The starting design was an 80-residue minibinder set against the thiol:disulfide interchange protein DsbA from Burkholderiaceae.

Target sequence: MIHWTKGWKVPAISASVGALIAVGVAGWMHPNGDYKRTDTGYDLAQTRSVLATATASERNVVVDYFYYGCPHCRAFEPMLEVWAKQLGPTVILKRVPVTGGRPELAREAALFNALDSLGAIPRLQEAAFQAVARKADFPASDHDLAEWAREEGIEAQRLVDAYHAPDMLERIDAGDKAFRAMDLSAVPAIAVRGRWIVTPATAGSIEGMVGAMTGALGAAESPGS

Starting binder sequence: SEIIRRLLESDDPEEWKRLLSQVPPEDFKEFMRELREAASDLGDEEKYGELFDIFLEVVFEYFRNGGGNNSRFYFRFRIR

Co-folded model of the target and the binder:
């Protein structure tokens, strides 16, 4: 009888997560592809040493690439929020607005970055999606932004000041650089630890994305892959 | 700086675009910080906000038209 207990207990946890991975991944891959391929075509060899060299929090990072005017991103947002809460504090959800050089998306990215700097994103992400959905050029002026801030319970001048931060162009550019570094061209796109890309196309639907994300997160933790 | 002085003395949006187009990309953050301080010193935070919005437009137009191939900014890809 062989007990691989001390220093190797990860297999028991990985086995449970591995079952979830197999369900999620197998449902969204091409018939001839393996789990590791994404819609970007970049095939990263999965490394089994991650637990030995990285903290658990670093391996649990999920990045949501989006813009507020994106209808698929808006439709996905409630599901993303539920998914993140169900995984509890072990999942670090990061959101990255992208612009692709479109001026109207620069305003949307500035809105996100302002809300994020105020700690307001957990409360107001869906409200920001709705504000842009109601008015495609929102915020068209400081007056629009201030009025919305009052409706949503933020001190208006704090939001206006954050929106106009002198480093805003650098923050917007950093998001677009990160998106381009993943060789991505469409949103919503969910990057799981920078290894797995989940999109509506790779998941089969918007609704399928959370299952694929769960599977991708577990695959990165599996020691035998 | 001389660009900041002229911006704060002018109310002409076309003059603003011309002046803001002269700011090198590597200087954007420092320029905007100085502009904010100068506008605040004059009690004209509203003008800073207007100039900020025009500056975003100028930067995105510059990169859309093929400017900044050696730039630190990557605004020119398309997303769907």

All structures were predicted, and every binding outcome was computed from their interfaces rather than measured.

The binder rested on the target through its third and fourth helices and its C-terminal loop. Binder residues Phe28, Phe55, Leu56, Val59 and Phe73 gathered around target Leu169, while Met32, Arg33 and Arg36 covered target Pro166. Binder Phe52 lay against target Tyr163, His164 and Met168, and binder Phe60 against the target stretch from Gly101 to Ala106. The loop ran past target Asp176 and Phe179 and ended in backbone hydrogen bonds to target Ser185 and Val187. Each trial made replacements in the best binder so far, called the template.

## Trial 1: Phe52 to Tyr

Replacing Phe52 with Tyr was predicted to diminish binding sharply. The fourth-helix phenyl ring had nestled against target Tyr163, His164 and Met168, and the variant could not be placed reliably. The site may lack room or a hydrogen-bond partner for the added hydroxyl.

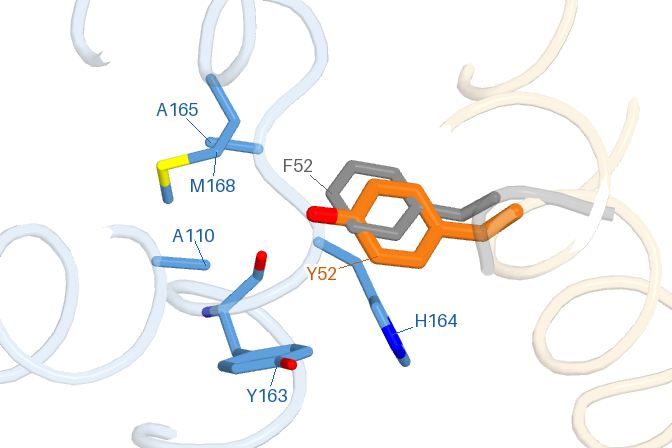
Phe52 to Tyr near target Tyr163, His164 and Met168, with the old side chain gray, the new one orange and target residues blue. Only one of the repeated predictions is pictured each time, with dashes for its possible hydrogen bonds; a bond that most other predictions lack is treated as absent in the text.

## Trial 2: Tyr48 to Ser, Arg80 to Ser

Tyr48 to Ser with Arg80 to Ser scored far below the template and gave no dependable model of the complex. Tyr48, in the fourth helix, had leaned on target His164 and hydrogen-bonded to its backbone, which the much shorter serine would struggle to do. The terminal Arg80 had bonded to target Ser185 and Val187 through backbone atoms that serine also has, but neither replacement was tested alone.

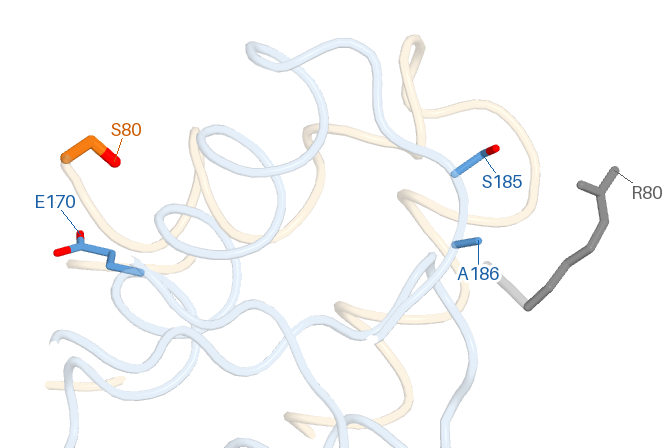
Arg80 to Ser, shown with target Ser185 and Ala186.

## Trial 3: Lys29 to Ile

Lys29 to Ile scored above the starting design and became the template. In the third helix, lysine had touched target Asp167 and Glu170, whereas isoleucine met only Glu170. Binder Arg33 left target Pro166 for a salt bridge with Glu170, and binder Asp53 gained a hydrogen bond to target His164, although binder Arg36 lost its salt bridge to target Asp161. The benefit may have come from these neighboring adjustments.

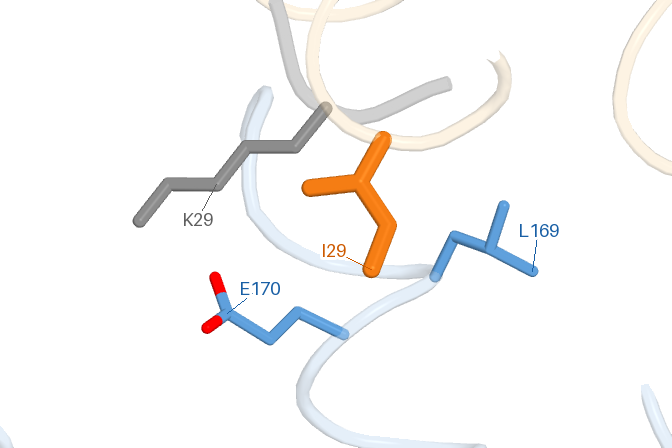
Lys29 to Ile beside target Leu169 and Glu170.

## Trial 4: Phe55 to Met, Ile79 to Phe

Phe55 to Met with Ile79 to Phe was computed to be strongly unfavorable. Phe55 had no stable contact in this template, and methionine only grazed target Leu169. In the loop, Phe79 kept target Tyr67, Val98 and Phe179, lost Val187, and added Thr99, Gly100 and Leu105. The new polar bonds of binder Arg33 and Asp53 disappeared, which may have outweighed the broader packing.

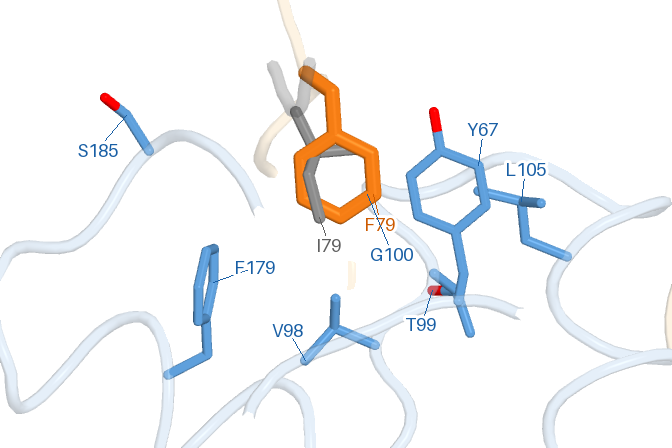
Ile79 to Phe among target Tyr67, Val98, Leu105 and Phe179.

## Trial 5: Tyr48 to Phe, Phe52 to Tyr

Combining Tyr48 to Phe with Phe52 to Tyr put the design far below the template. The pair effectively moved a hydroxyl between the two rings beside target His164, and the binder's placement became uncertain. Phe48 could not supply tyrosine's side-chain hydrogen bond, but trial 1 suggested that Tyr52 was enough to explain the loss.

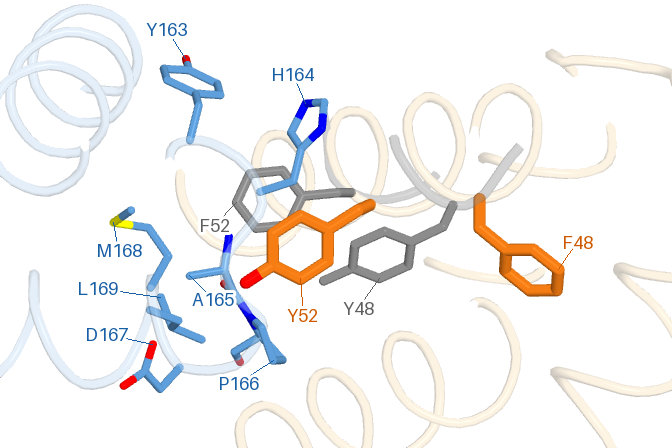
Tyr48 to Phe and Phe52 to Tyr beside the target segment from Tyr163 to Leu169.

## Trial 6: Phe28 to Trp

Phe28 to Trp was predicted to diminish binding. Both rings reached from the third helix to target Leu169, so the larger indole found no new partner. Binder Phe60 gained target Arg102, but binder Leu56 lost target Ala106, and binder Phe75 lost its backbone hydrogen bond to target Gly101. The extra bulk may have unsettled the fit elsewhere.

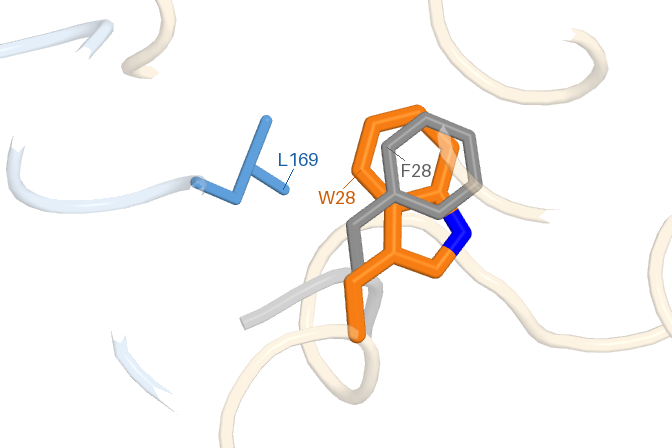
Phe28 to Trp next to target Leu169.

## Trial 7: Phe28 to Trp, Phe52 to Tyr

Together, Phe28 to Trp and Phe52 to Tyr were computed to be highly unfavorable. The original rings had covered target Leu169 and the patch around Met168, and no trustworthy arrangement emerged for their successors. Each replacement had already lost on its own, and pairing them offered no rescue.

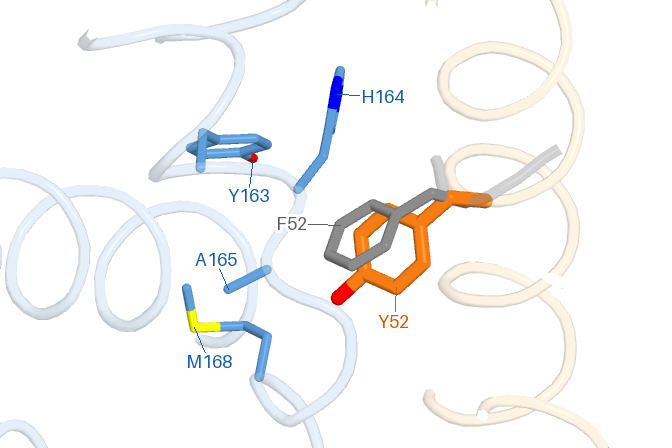
Phe52 to Tyr with target Tyr163, His164, Ala165 and Met168.

## Trial 8: Phe52 to Tyr

Phe52 to Tyr, now alone on the Ile29 template, scored far below it. The packing against target Tyr163, His164 and Met168 again gave way to an unresolved complex. The apparent intolerance of a hydroxyl here thus held with either lysine or isoleucine at binder position 29.

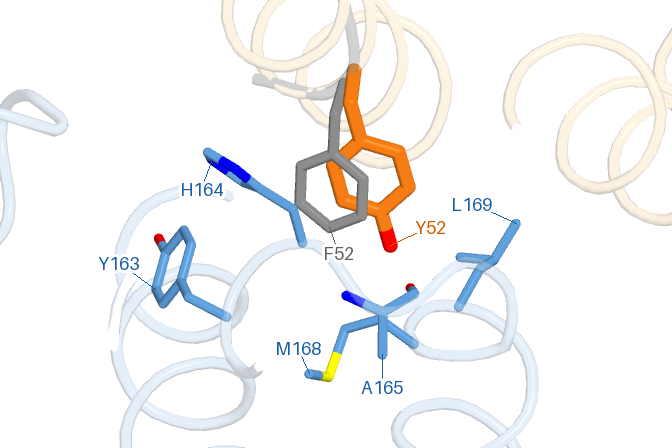
Phe52 to Tyr alongside target Tyr163, His164, Met168 and Leu169.

## Trial 9: Phe63 to Ile, Phe73 to Tyr

Phe63 to Ile with Phe73 to Tyr was predicted to diminish binding greatly. Phe63, in the fourth helix, had made no lasting target contact, while Phe73 in the loop had rested on target Leu169 and Asp173. The variant's position was too uncertain for contacts to explain the loss or assign it to either replacement.

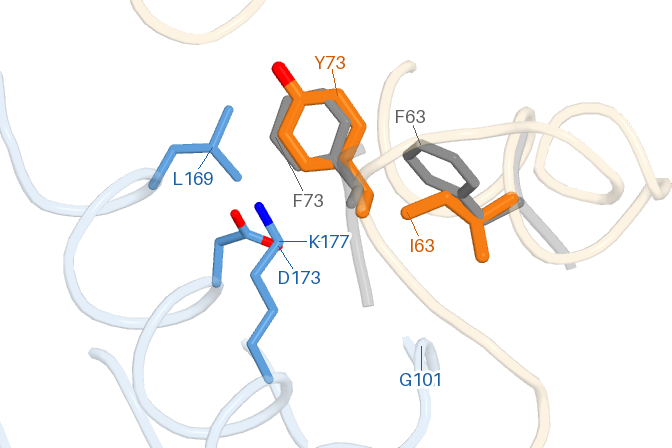
Phe63 to Ile and Phe73 to Tyr with target Gly101, Leu169, Asp173 and Lys177.

## Trial 10: Leu56 to Gly

Leu56 to Gly scored far below the template. Leucine had contacted target Ala106, and without it the binder found no convincing placement. Glycine removes the nonpolar side chain and tends to destabilize helices, so both the packing and the fourth helix may have suffered.

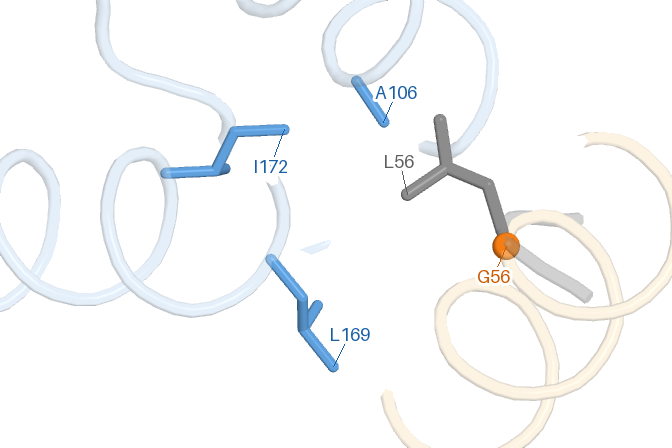
Leu56 to Gly near target Ala106, Leu169 and Ile172.

## Trial 11: Phe60 to Ala, Phe63 to Ile

Phe60 to Ala with Phe63 to Ile was predicted to boost binding, and both joined Ile29 in the template. Phe60 had spanned target Thr99, Gly101, Pro103 and Ala106, of which alanine kept Gly101 and Pro103. The binder shifted, and position 63, previously disengaged, met target Gly101, Asp173 and Asp176. Binder Phe52 also reached target Leu169, although the polar bonds gained in trial 3 were lost.

Smaller side chains probably let the fourth helix settle differently. Ile63 had been part of a losing pair in trial 9, but Ala60 was never tested alone, so the credit belonged to the combination.

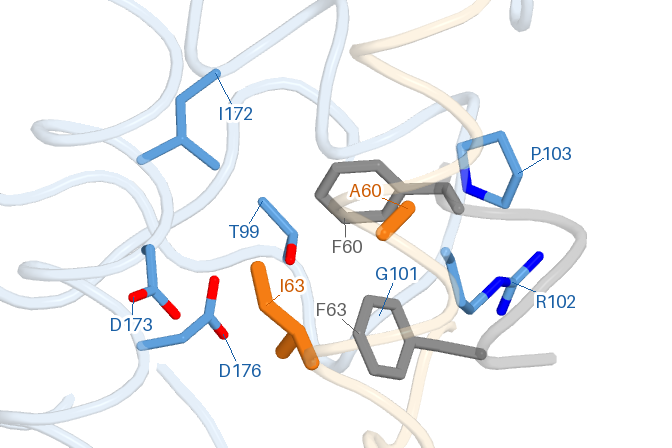
Phe60 to Ala and Phe63 to Ile facing target Gly101, Pro103, Asp173 and Asp176.

## Trial 12: Asp53 to Ile

Asp53 to Ile was computed to be very unfavorable. This fourth-helix aspartate had sat near the like-charged target Asp142, so removing it might have been expected to help. Instead, isoleucine only brushed target Tyr163 and the binder moved. The contacts did not account for so large a loss.

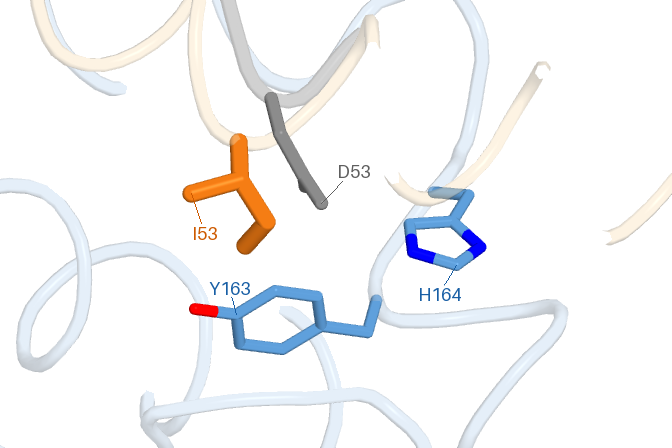
Asp53 to Ile near target Tyr163 and His164.

## Trial 13: Arg33 to Gly, Phe55 to Trp

The variant carrying Arg33 to Gly and Phe55 to Trp scored far below the template. Arg33 had covered target Pro166 and Phe55 had touched target Leu169, but the new complex was poorly defined. Glycine may have loosened the third helix, or tryptophan may have crowded the hydrophobic cluster.

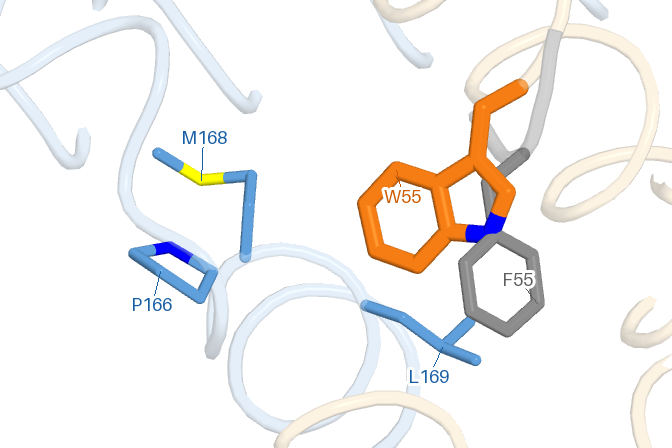
Phe55 to Trp with target Pro166, Met168 and Leu169.

## Trial 14: Phe55 to Asn, Arg76 to Ala

Predicted binding diminished steeply with Phe55 to Asn and Arg76 to Ala. Asparagine still reached target Leu169, while alanine gave up the loop arginine's faint contact with target Ser185. The binder shifted, and its Arg36 gained a hydrogen bond to the backbone of target His164. A polar amide is plausibly a poor partner for leucine, although its effect was not isolated.

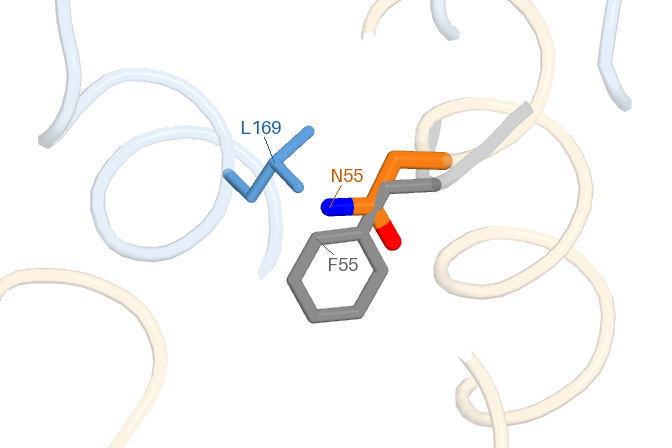
Phe55 to Asn beside target Leu169.

## Trial 15: Gly67 to Ser, Phe77 to Leu

Gly67 to Ser with Phe77 to Leu, both in the loop, was computed to be unfavorable. Serine firmed up a marginal contact with target Arg180. Leucine, however, lost the ring's contacts with target Thr99 and Gly100 and only skimmed target Tyr67, while binder Arg64 left target Gly101. New loop contacts with target Phe179 and His72 apparently did not compensate.

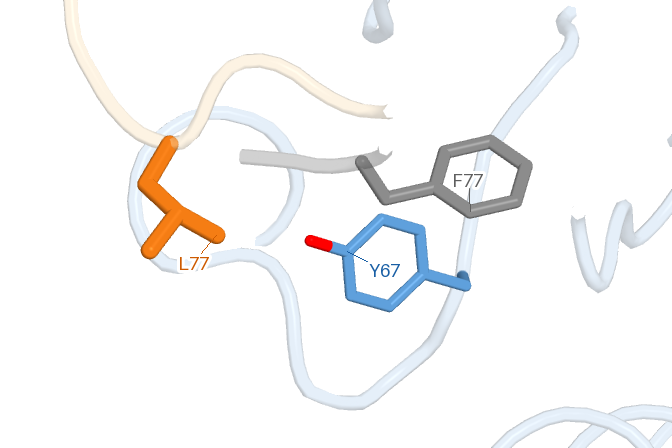
Phe77 to Leu near target Tyr67.

## Trial 16: Arg64 to Asp, Phe75 to Trp

With Arg64 to Asp and Phe75 to Trp, the design scored far below the template. Arg64, in the fourth helix, had rested on target Gly101, which aspartate scarcely reached. Loop position 75 traded light contacts with target Gly100 and Phe179 for packing against Asp173 and Asp176, and the binder shifted. Either the charge reversal near this acidic surface or the larger ring could have displaced it.

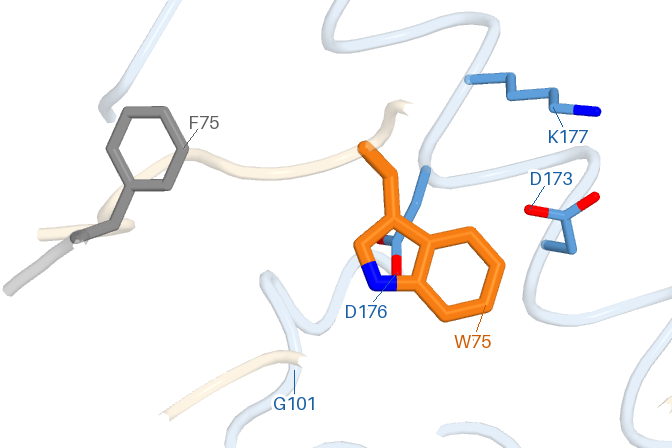
Phe75 to Trp with target Gly101, Asp173, Asp176 and Lys177.

## Trial 17: Phe28 to Trp, Phe73 to Tyr

Phe28 to Trp with Phe73 to Tyr scored above the template, and both were kept. Position 28 retained target Leu169 and exchanged Glu170 for Asp173. Phe73 had only grazed target Arg180 in this template, whereas tyrosine lay against target Gly100, Asp176, Phe179 and Arg180 and hydrogen-bonded to Asp176. Binder Ile63 also gained target Ile172. Both replacements had appeared in losing variants, suggesting that the shift in trial 11 created a setting that suited the pair.

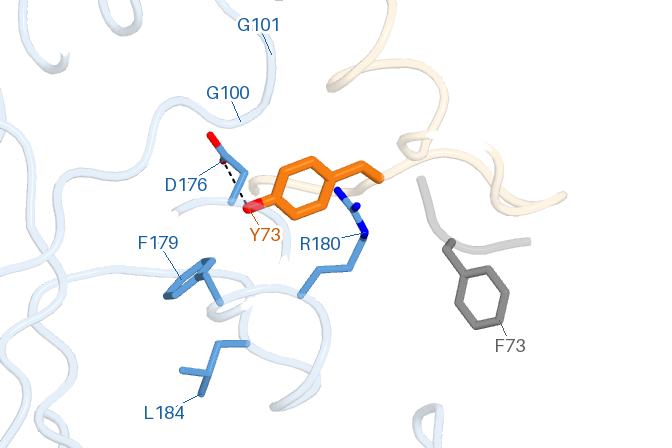
Phe73 to Tyr among target Gly100, Asp176, Phe179 and Arg180.

## The final design and the target's preferences

The best design came from trial 17 and carried Phe28 to Trp, Lys29 to Ile, Phe60 to Ala, Phe63 to Ile and Phe73 to Tyr. It scored far above the start, and its interface was predicted with confidence.

Final binder sequence: SEIIRRLLESDDPEEWKRLLSQVPPEDWIEFMRELREAASDLGDEEKYGELFDIFLEVVAEYIRNGGGNNSRYYFRFRIR

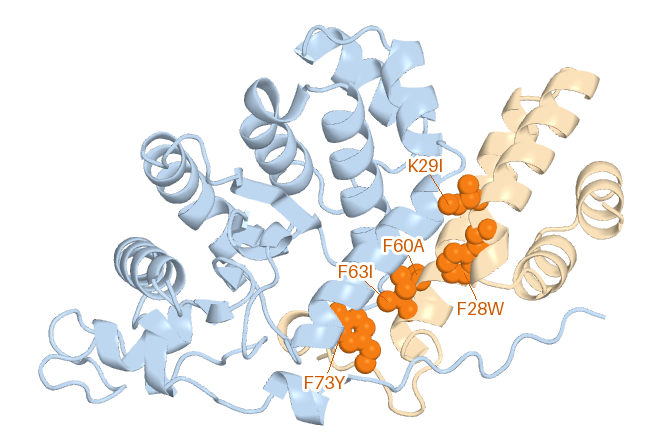
The final complex, with the target pale blue, the binder pale orange and the side chains that differ from the start as orange spheres.

The predictions favored a hydrophobic enclosure for target Leu169, built from binder Trp28, Met32, Phe52, Phe55, Leu56 and Val59. Beside it, they favored nonpolar Ile29 over lysine against target Glu170, and retained binder Tyr48 with its hydrogen bond to the backbone of target His164. Near target Gly101, small Ala60 and branched Ile63 were preferred to two phenylalanines. On that background, the larger Trp28 was favorable together with Tyr73, an aromatic able to hydrogen-bond to target Asp176. Binder Phe75 and Phe77 completed the interface around target Tyr67, with the backbone of binder Arg76 bonded to target Ser185.

The clearest replacements to avoid were Phe52 to Tyr, Leu56 to Gly and Asp53 to Ile, each computed to be strongly unfavorable alone. Replacements at binder positions 48, 55, 64, 75, 77 and 79 also lost, but were tested only in pairs. Added bulk or extra contacts did not reliably boost predicted binding, and the value of a side chain appeared to depend on how its neighbors seated the binder.